Q: The target is a bacterial Pleckstrin homology domain-containing protein, with this sequence: MIDFQNKSFLKMKQDSSFSKKVHELIAQGEEILDSYKSMRDGVVFTTMRIIVINVQGLTGKKVDYTSIPYKRINVYSIETAGTFDMDAELDIFISGIGKLRFEFRGRSDIREISRYISQAII

The starting antibody Fv is: VH: QVQLVQSGAEVKKPGSSVKVSCKASGGSDNNRGISWVRQAPGQGLEWMGGINPISGIANYAQKFQGRVTITADESTSTAYMELSSLRSEDTAVYYCARVLSFPISAFDIWGQGTMVTVSS VL: DIQMTQSPSTLSASVGDRVTITCRASRDISKWLAWYQQKPGKAPKLLIYLATRLQSGVPSRFSGSGSGTEFTLTISSLQPDDFATYYCQQGYDFIGLTFGGGTKVEIK

Structure prediction before any mutation:
């Protein structure tokens, strides 16, 4: 289980490698919208939730899949270096649990990510 | 299979109001919202507004702001659209439609339509 | 409001033809585009969502492509059941959804 207090997921780039594995975990009627990967970890955005993929241990044989329903996000923030088609940081806060930070690199679609979350909050 | 059944056709005078109902039946998914789309005779489709199923907030197209009220009754699985201060230009078929999956704002299930005729 | 411009407004075609309908958005709407088919006296029917994903029960001769501002619906081999009016719709502005003006596909 990932640590929600101060966990950061750095250098995320758009990548579909986790999409296939996450497809086995999603509910009927749930669709995958976007997928991102760093060296070990991933984040997948679906129509219902954020799925955080954390590869554990020296061997990488243990993989943690943590589901964060959009409706459980209390606050989020986005920080960019100037434009929304560049590097960006996303913080999400879940009351009573903690917060996570994601750093997106390259041609990340942070406007899309913001849109997934804001539709559920507003 | 989910089905949306709308109330029957109505003939109204200018200046009056109309309230159209849309009842969902045949199982449901609580993550889905109802929107209202109209189509004047020989014309295209026009979104009027809808309810966000997560927040419960109704949003209205700018053109209809102030004249349309969209509500839902969860106990009866029925949504309502009320359009006030009717004009002849409001003569149209009014559809209710259900979003495919939040946050996808595409409509996979449509009611049969309700013809509203506004005439003097 | 995001304006959706369809072309052509009317298209005459024969059974077996490859039909292409285009939809242009007045601003970048990413992948948030849907296509509908409507026959006279009937409610619209969803064909494509998220620009490229085929709705369940829709024949595979229908396909969607594009992102950003330019989108295309293609019917690879037109069938008699496909004579209808087609609409695109943006879902990017979730509080201001808009439809294209429609494309009527007629028998030649």
């Amino acid at each position: 289980m990932i640590d929600f207090q101060n966990k950061s997921f750095l250098k995320m780039k758009q990548d579909s490698s986790f999409s296939k594995k996450v497809h086995e975990l999603i509910a009927q009627g749930e669709e995958i919208l976007d997928s991102y990967k760093s060296m070990r970890d991933g984040v997948v955005f679906t129509t219902m939730r954020i799925i955080v993929i954390n590869v554990q241990g020296l061997t990488g044989k243990k993989v943690d899949y943590t589901s964060i329903p959009y409706k459980r996000i209390n606050v989020y923030s986005i920080e960019t270096a100037g434009t929304f088609d560049m590097d960006a940081e996303l913080d999400i806060f879940i009351s009573g649990i903690g917060k996570l930070r994601f750093e997106f690199r390259g041609r990340s679609d942070i406007r899309e990510i913001s849109r997934y979350i804001s539709q559920a909050i507003i | 299979q989910v089905q949306l059944v709308q109330s029957g056709a109505e003939v109204k005078k200018p200046g009056s109001s109309v309230k159209v109902s849309c009842k969902a039946s045949g199982g449901s998914d609580n993550n889905r919202g109802i929107s209202w789309v109209r189509q004047a005779p020989g014309q295209g489709l026009e979104w009027m507004g809808g309810i966000n199923p997560i927040s419960g907030i109704a949003n209205y197209a700018q053109k209809f702001q102030g004249r349309v009220t969209i509500t839902a009754d969860e106990s009866t699985s029925t949504a309502y659209m009320e359009l006030s201060s009717l004009r002849s230009e409001d003569t149209a078929v009014y559809y209710c439609a259900r979003v495919l999956s939040f946050p996808i704002s595409a409509f996979d299930i449509w009611g049969q339509g309700t013809m509203v005729t506004v005439s003097s | 409001d995001i304006q959706m411009t369809q072309s052509p407004s009317t298209l005459s075609a024969s059974v077996g033809d490859r039909v292409t309908i285009t939809c242009r958005a007045s601003r970048d709407i990413s992948k948030w585009l849907a296509w509908y088919q409507q026959k006279p006296g009937k409610a619209p029917k969803l064909l494509i969502y998220l620009a490229t994903r085929l709705q369940s029960g829709v024949p595979s001769r229908f396909s969607g492509s594009g992102s950003g501002t330019e989108f295309t619906l293609t019917i690879s081999s037109l069938q008699p059941d496909d004579f209808a009016t087609y609409y695109c719709q943006q879902g990017y502005d979730f509080i201001g959804l808009t439809f294209g003006g429609g494309t009527k596909v007629e028998i030649k």

A: Every structure and outcome here is a computer prediction, with nothing measured in a lab.

Q: Numbering each chain sequentially, what happens with heavy P103→I in CDR-H3 and light Y92→L in CDR-L3?

A: The pair is predicted to be damaging, so the starting design remains the reference, the best so far. Heavy P103 rests against target L33, T47 and Q119, and its backbone hydrogen-bonds to Q119. The backbone of light Y92 bonds to target R115. The variant cannot be placed reliably on the target, and neither mutation can be blamed alone.

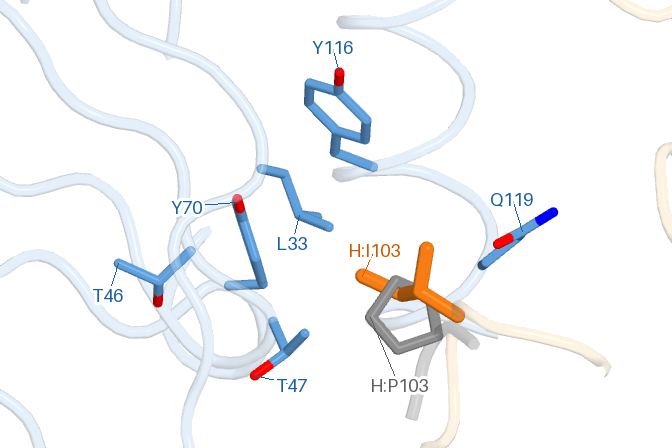
Heavy P103→I, with the old side chain in gray, the new one in orange, and target L33, T47, Y116 and Q119 in blue. These views use one predicted model apiece and draw its polar contacts as dashes; the text goes by what most predictions agree on, which may be fewer bonds.

Q: What about heavy S101→A in CDR-H3 with light F94→L in CDR-L3?

A: Predicted affinity rises sharply, and this becomes the reference. Heavy S101 only grazes target G29 and T47, whereas alanine packs against target E31. Light L94 keeps the phenylalanine's contact with target Q119. Heavy L100 also gains packing with target E31, and heavy I104 with target L33, although hydrogen bonds from heavy S55 and light G91 disappear. Removing the serine hydroxyl may let the loop settle more snugly, but either mutation could account for the gain.

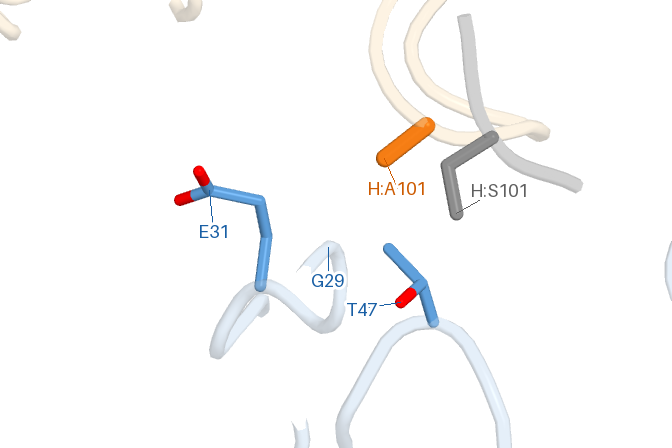
Heavy S101→A beside target G29, E31 and T47.

Q: How do heavy F102→W and I104→D, both in CDR-H3, fare?

A: They bring a large predicted loss, with no dependable binding pose. In the reference, heavy F102 just brushes target T47 and Q119, while heavy I104 lies against target E31, L33 and T47. Aspartate would replace that nonpolar packing with a negative charge beside a glutamate. This is a plausible cause, though the bulkier tryptophan may contribute.

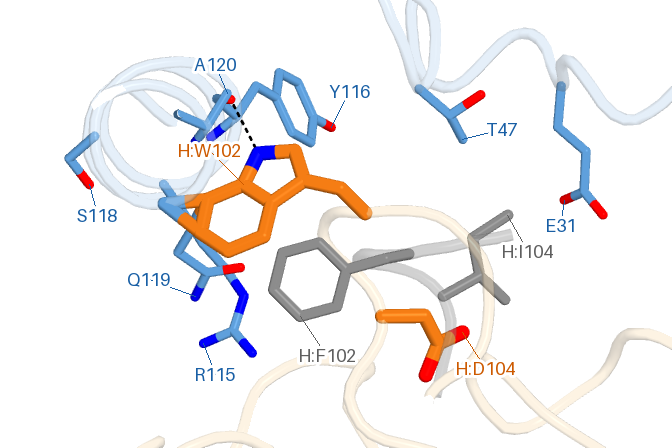
Heavy F102→W and I104→D, with target residues including E31, T47 and Q119.

Q: And heavy P103→L by itself?

A: It is predicted to be tolerated, with no clear change, so the reference keeps proline. That proline now packs against target T47, whereas leucine reaches target Y116 and Q119, and heavy F102 picks up target A120. The rearranged contacts bring no evident benefit in this setting.

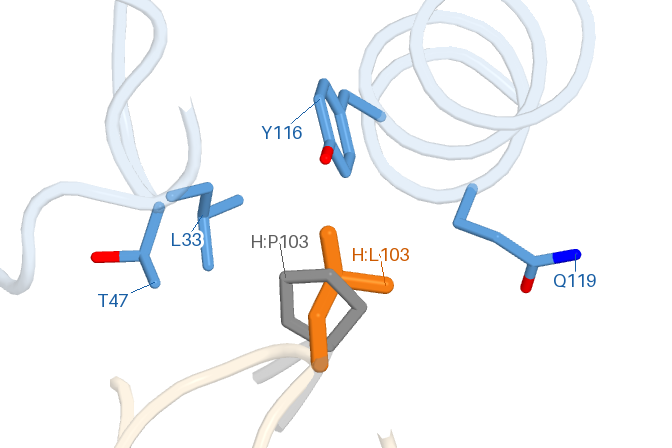
Heavy P103→L among target L33, T47, Y116 and Q119.

Q: What comes of heavy I54→E in CDR-H2 with light L50→E in CDR-L2?

A: Predicted affinity falls steeply, and no convincing complex emerges. Both original residues lie at the fringe of the interface, heavy I54 near target Q119 and light L50 near target I32. Added negative charge may be unwelcome at a site containing target E31 and D34, but the two mutations' effects cannot be separated.

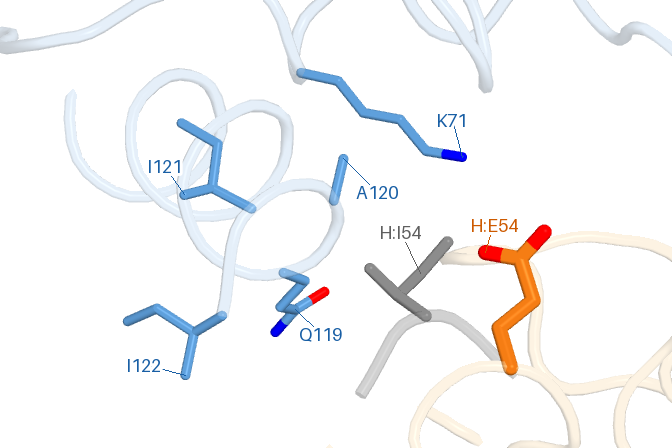
Heavy I54→E, overlaid on the reference pose, with target K71 and Q119 through I122.

Q: What does light L50→I do alone?

A: It performs on a par with the reference in silico and is not kept. The faint contact with target I32 fades. Heavy P103 and light G91 gain backbone hydrogen bonds to target R115, while CDR-H3 gives up some packing against target E31 and T47. These changes may roughly cancel.

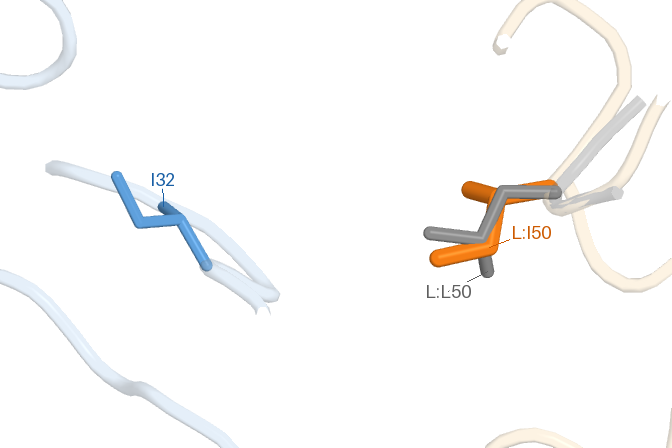
Light L50→I next to target I32.

Q: How about light L50→Y together with Y49→F in the adjoining framework?

A: This variant underperforms badly in silico, and its placement is uncertain. Light Y49 both packs against target E31 and hydrogen-bonds to it, and phenylalanine lacks the hydroxyl for such a bond. A tyrosine at light position 50 might also crowd the area near target I32. Either could explain the result.

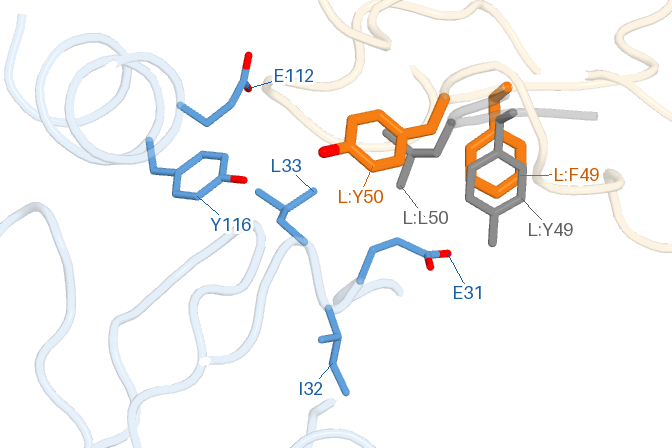
Light Y49→F and L50→Y, with target E31, I32, L33, E112 and Y116.

Q: And light L50→G?

A: That is a predicted loss. Glycine makes no lasting target contact, and heavy L100, A101 and I104 all lose their packing with target E31. New contacts from heavy N52 to target Q119 and I122 do not make up for it. Since isoleucine is tolerated here, an aliphatic side chain may support the surrounding interface while hardly meeting the target itself.

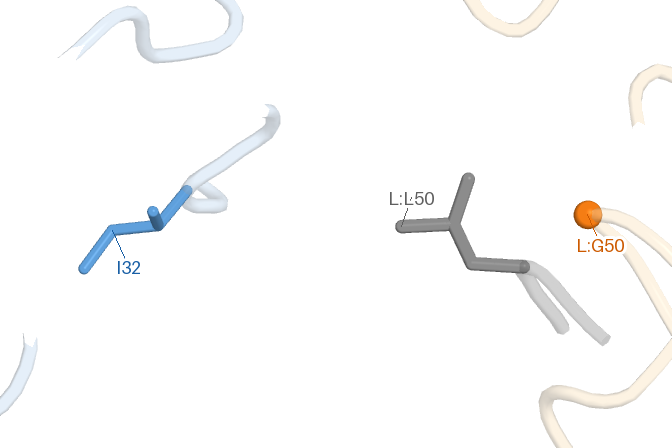
Light L50→G next to target I32.

Q: What happens with light S30→R and K31→R in CDR-L1?

A: They are predicted to be advantageous, and both enter the reference. Where light S30 hydrogen-bonds to target E112, arginine packs against it and forms a salt bridge. Light R31 keeps the lysine's hydrogen bonds to target Y116 and the L33 backbone, and makes salt bridges with target D34 and E112. Pairing with these acids probably outweighs two costs: light R30 sits near the positive target R111 and R115, and light W32 loses its packing with target L33. Each arginine's share is unknown.

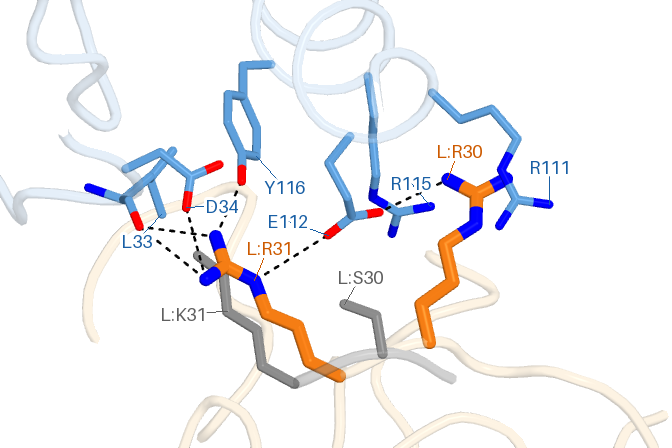
Light S30→R and K31→R, with target L33, D34, R111, E112, R115 and Y116.

Q: What is the effect of light Y92→S?

A: Predicted affinity falls, so tyrosine stays. The backbone hydrogen bond to target R115 survives, and heavy A101 even gains contact with target T47, so the contacts do not explain the drop. The aromatic ring may help hold CDR-L3 in shape.

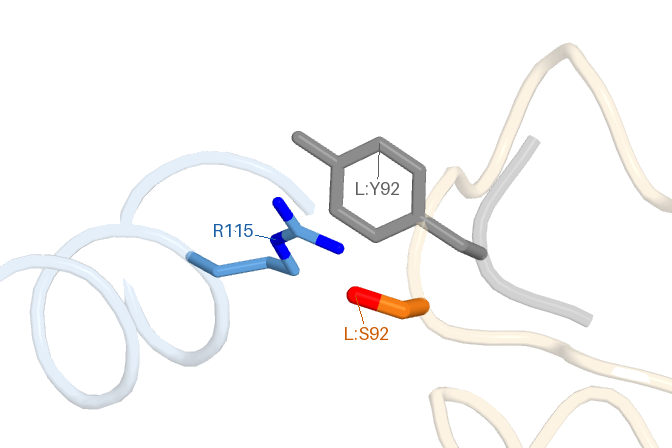
Light Y92→S beside target R115.

Q: How does heavy P103→L fare on the current reference?

A: Here it outperforms the reference in silico and is carried forward. Leucine again trades target T47 for Y116 and Q119, and heavy F102 again gains target A120. This time heavy A101 also takes up target T47, perhaps covering the spot that proline leaves. The two backgrounds differ only by the CDR-L1 arginines, which suggests that a mutation's value can depend on another loop.

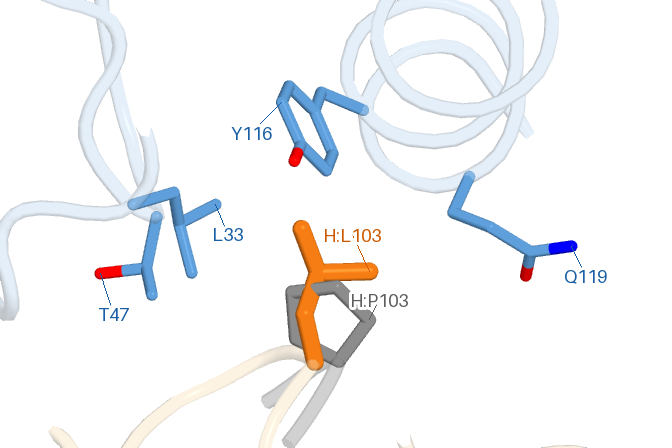
Heavy P103→L with target L33, T47, Y116 and Q119.

Q: What about its neighbors, heavy A101→Q and F102→L?

A: Together they are predicted to be damaging. Glutamine hydrogen-bonds to target T47 and the G29 backbone but lacks alanine's packing with target E31. Leucine keeps target Q119 and loses A120. The antibody shifts, gaining CDR-H2 contacts while heavy L100 leaves target E31, heavy I104 leaves target L33, and light R31 loses its salt bridge to target E112. The new hydrogen bonds seem a poor trade for that arrangement, though neither mutation is isolated.

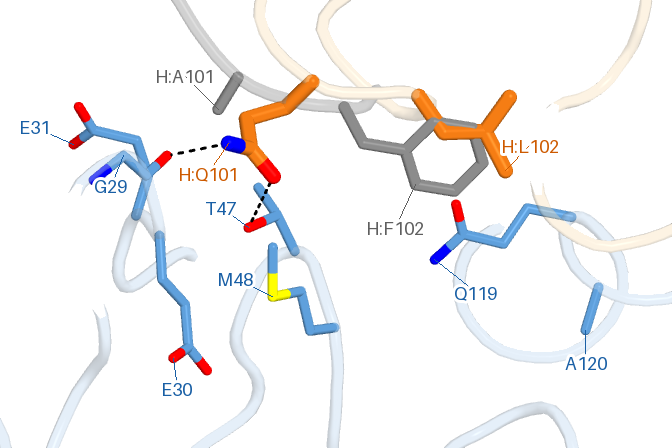
Heavy A101→Q and F102→L, with target residues including G29, E31, T47, Q119 and A120.

Q: What does heavy S28→E in CDR-H1 do?

A: Predicted affinity is essentially unchanged, and the reference stands. Serine has no consistent contact, and glutamate merely skims target Q28, so the position is probably too peripheral to matter much.

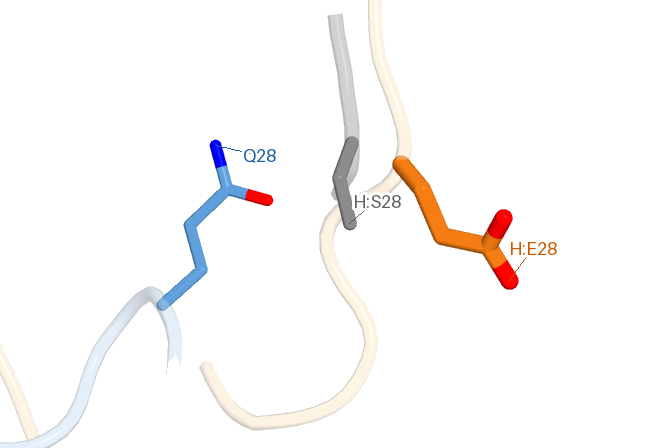
Heavy S28→E near target Q28.

Q: And light G91→N in CDR-L3?

A: It is neutral in silico and is not adopted. A glancing contact with target R115 becomes a backbone hydrogen bond, but light Y92 stops packing against that arginine and heavy L100 loses target E31. The lost packing may offset the bond.

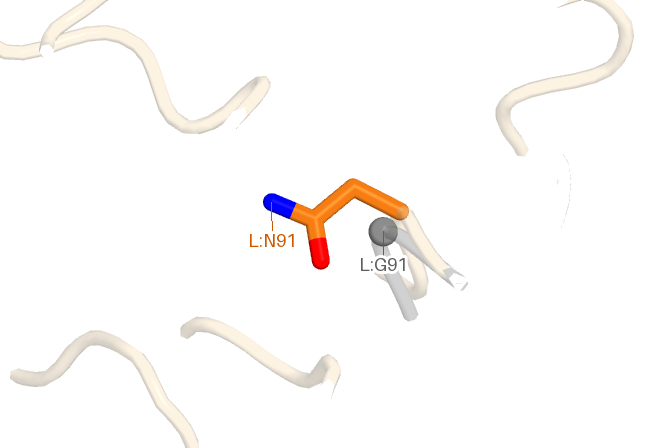
Light G91→N, with no target residue close enough to be drawn.

Q: What happens with heavy I104→K?

A: The predicted loss is large, and no reliable pose is found. Isoleucine fits against target E31, L33 and T47. Lysine could in principle pair with that glutamate, yet both charged replacements tried here fare very poorly, this one without a second mutation. The position appears to need nonpolar packing.

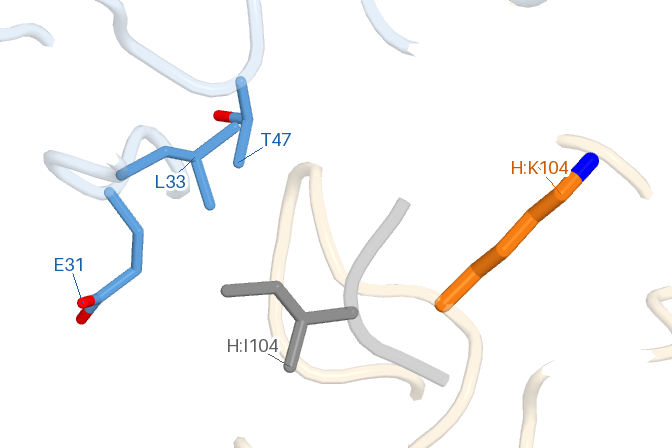
Heavy I104→K, overlaid on the reference pose, with target E31, L33 and T47.

Q: Which design is best overall?

A: It combines heavy S101→A and P103→L with light S30→R, K31→R and F94→L. It far outperforms the start in silico, and its interface is modelled with confidence. Its sequence is: VH: QVQLVQSGAEVKKPGSSVKVSCKASGGSDNNRGISWVRQAPGQGLEWMGGINPISGIANYAQKFQGRVTITADESTSTAYMELSSLRSEDTAVYYCARVLAFLISAFDIWGQGTMVTVSS VL: DIQMTQSPSTLSASVGDRVTITCRASRDIRRWLAWYQQKPGKAPKLLIYLATRLQSGVPSRFSGSGSGTEFTLTISSLQPDDFATYYCQQGYDLIGLTFGGGTKVEIK

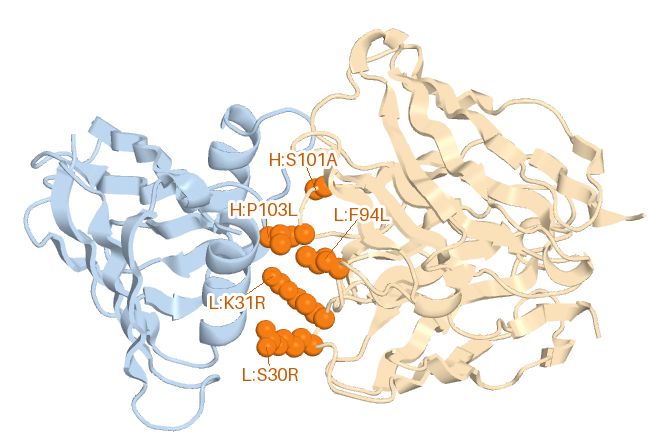
The whole final complex, with the target in pale blue, the binder in pale orange and side chains that differ from the start as orange spheres.

Q: What does this target want from a binder?

A: The predictions favor a nonpolar CDR-H3. Heavy L100, A101 and I104 together cover target E31, L33 and T47, while heavy F102 and L103, joined by light L94, meet the helix bearing target Y116, Q119 and A120.

From the light chain, they favor positive side chains facing the target's acids: light R30 and R31 at target E112 and D34, and light R53 at target E31. Aromatics complete the site, with light W32 against target E112, R115 and Y116, light Y49 bonded to target E31, and light Y92 on target R115. Light position 50 suits leucine or isoleucine.

They argue against charge at heavy 104, glycine at light 50 and serine at light 92. Less certainly, because the mutations come in pairs, they disfavor glutamates at heavy 54 and light 50, phenylalanine at light 49 with tyrosine at 50, and glutamine at heavy 101 with leucine at 102. Extra hydrogen bonds bring no predicted gain in the variants where CDR-H3 loses packing against target E31.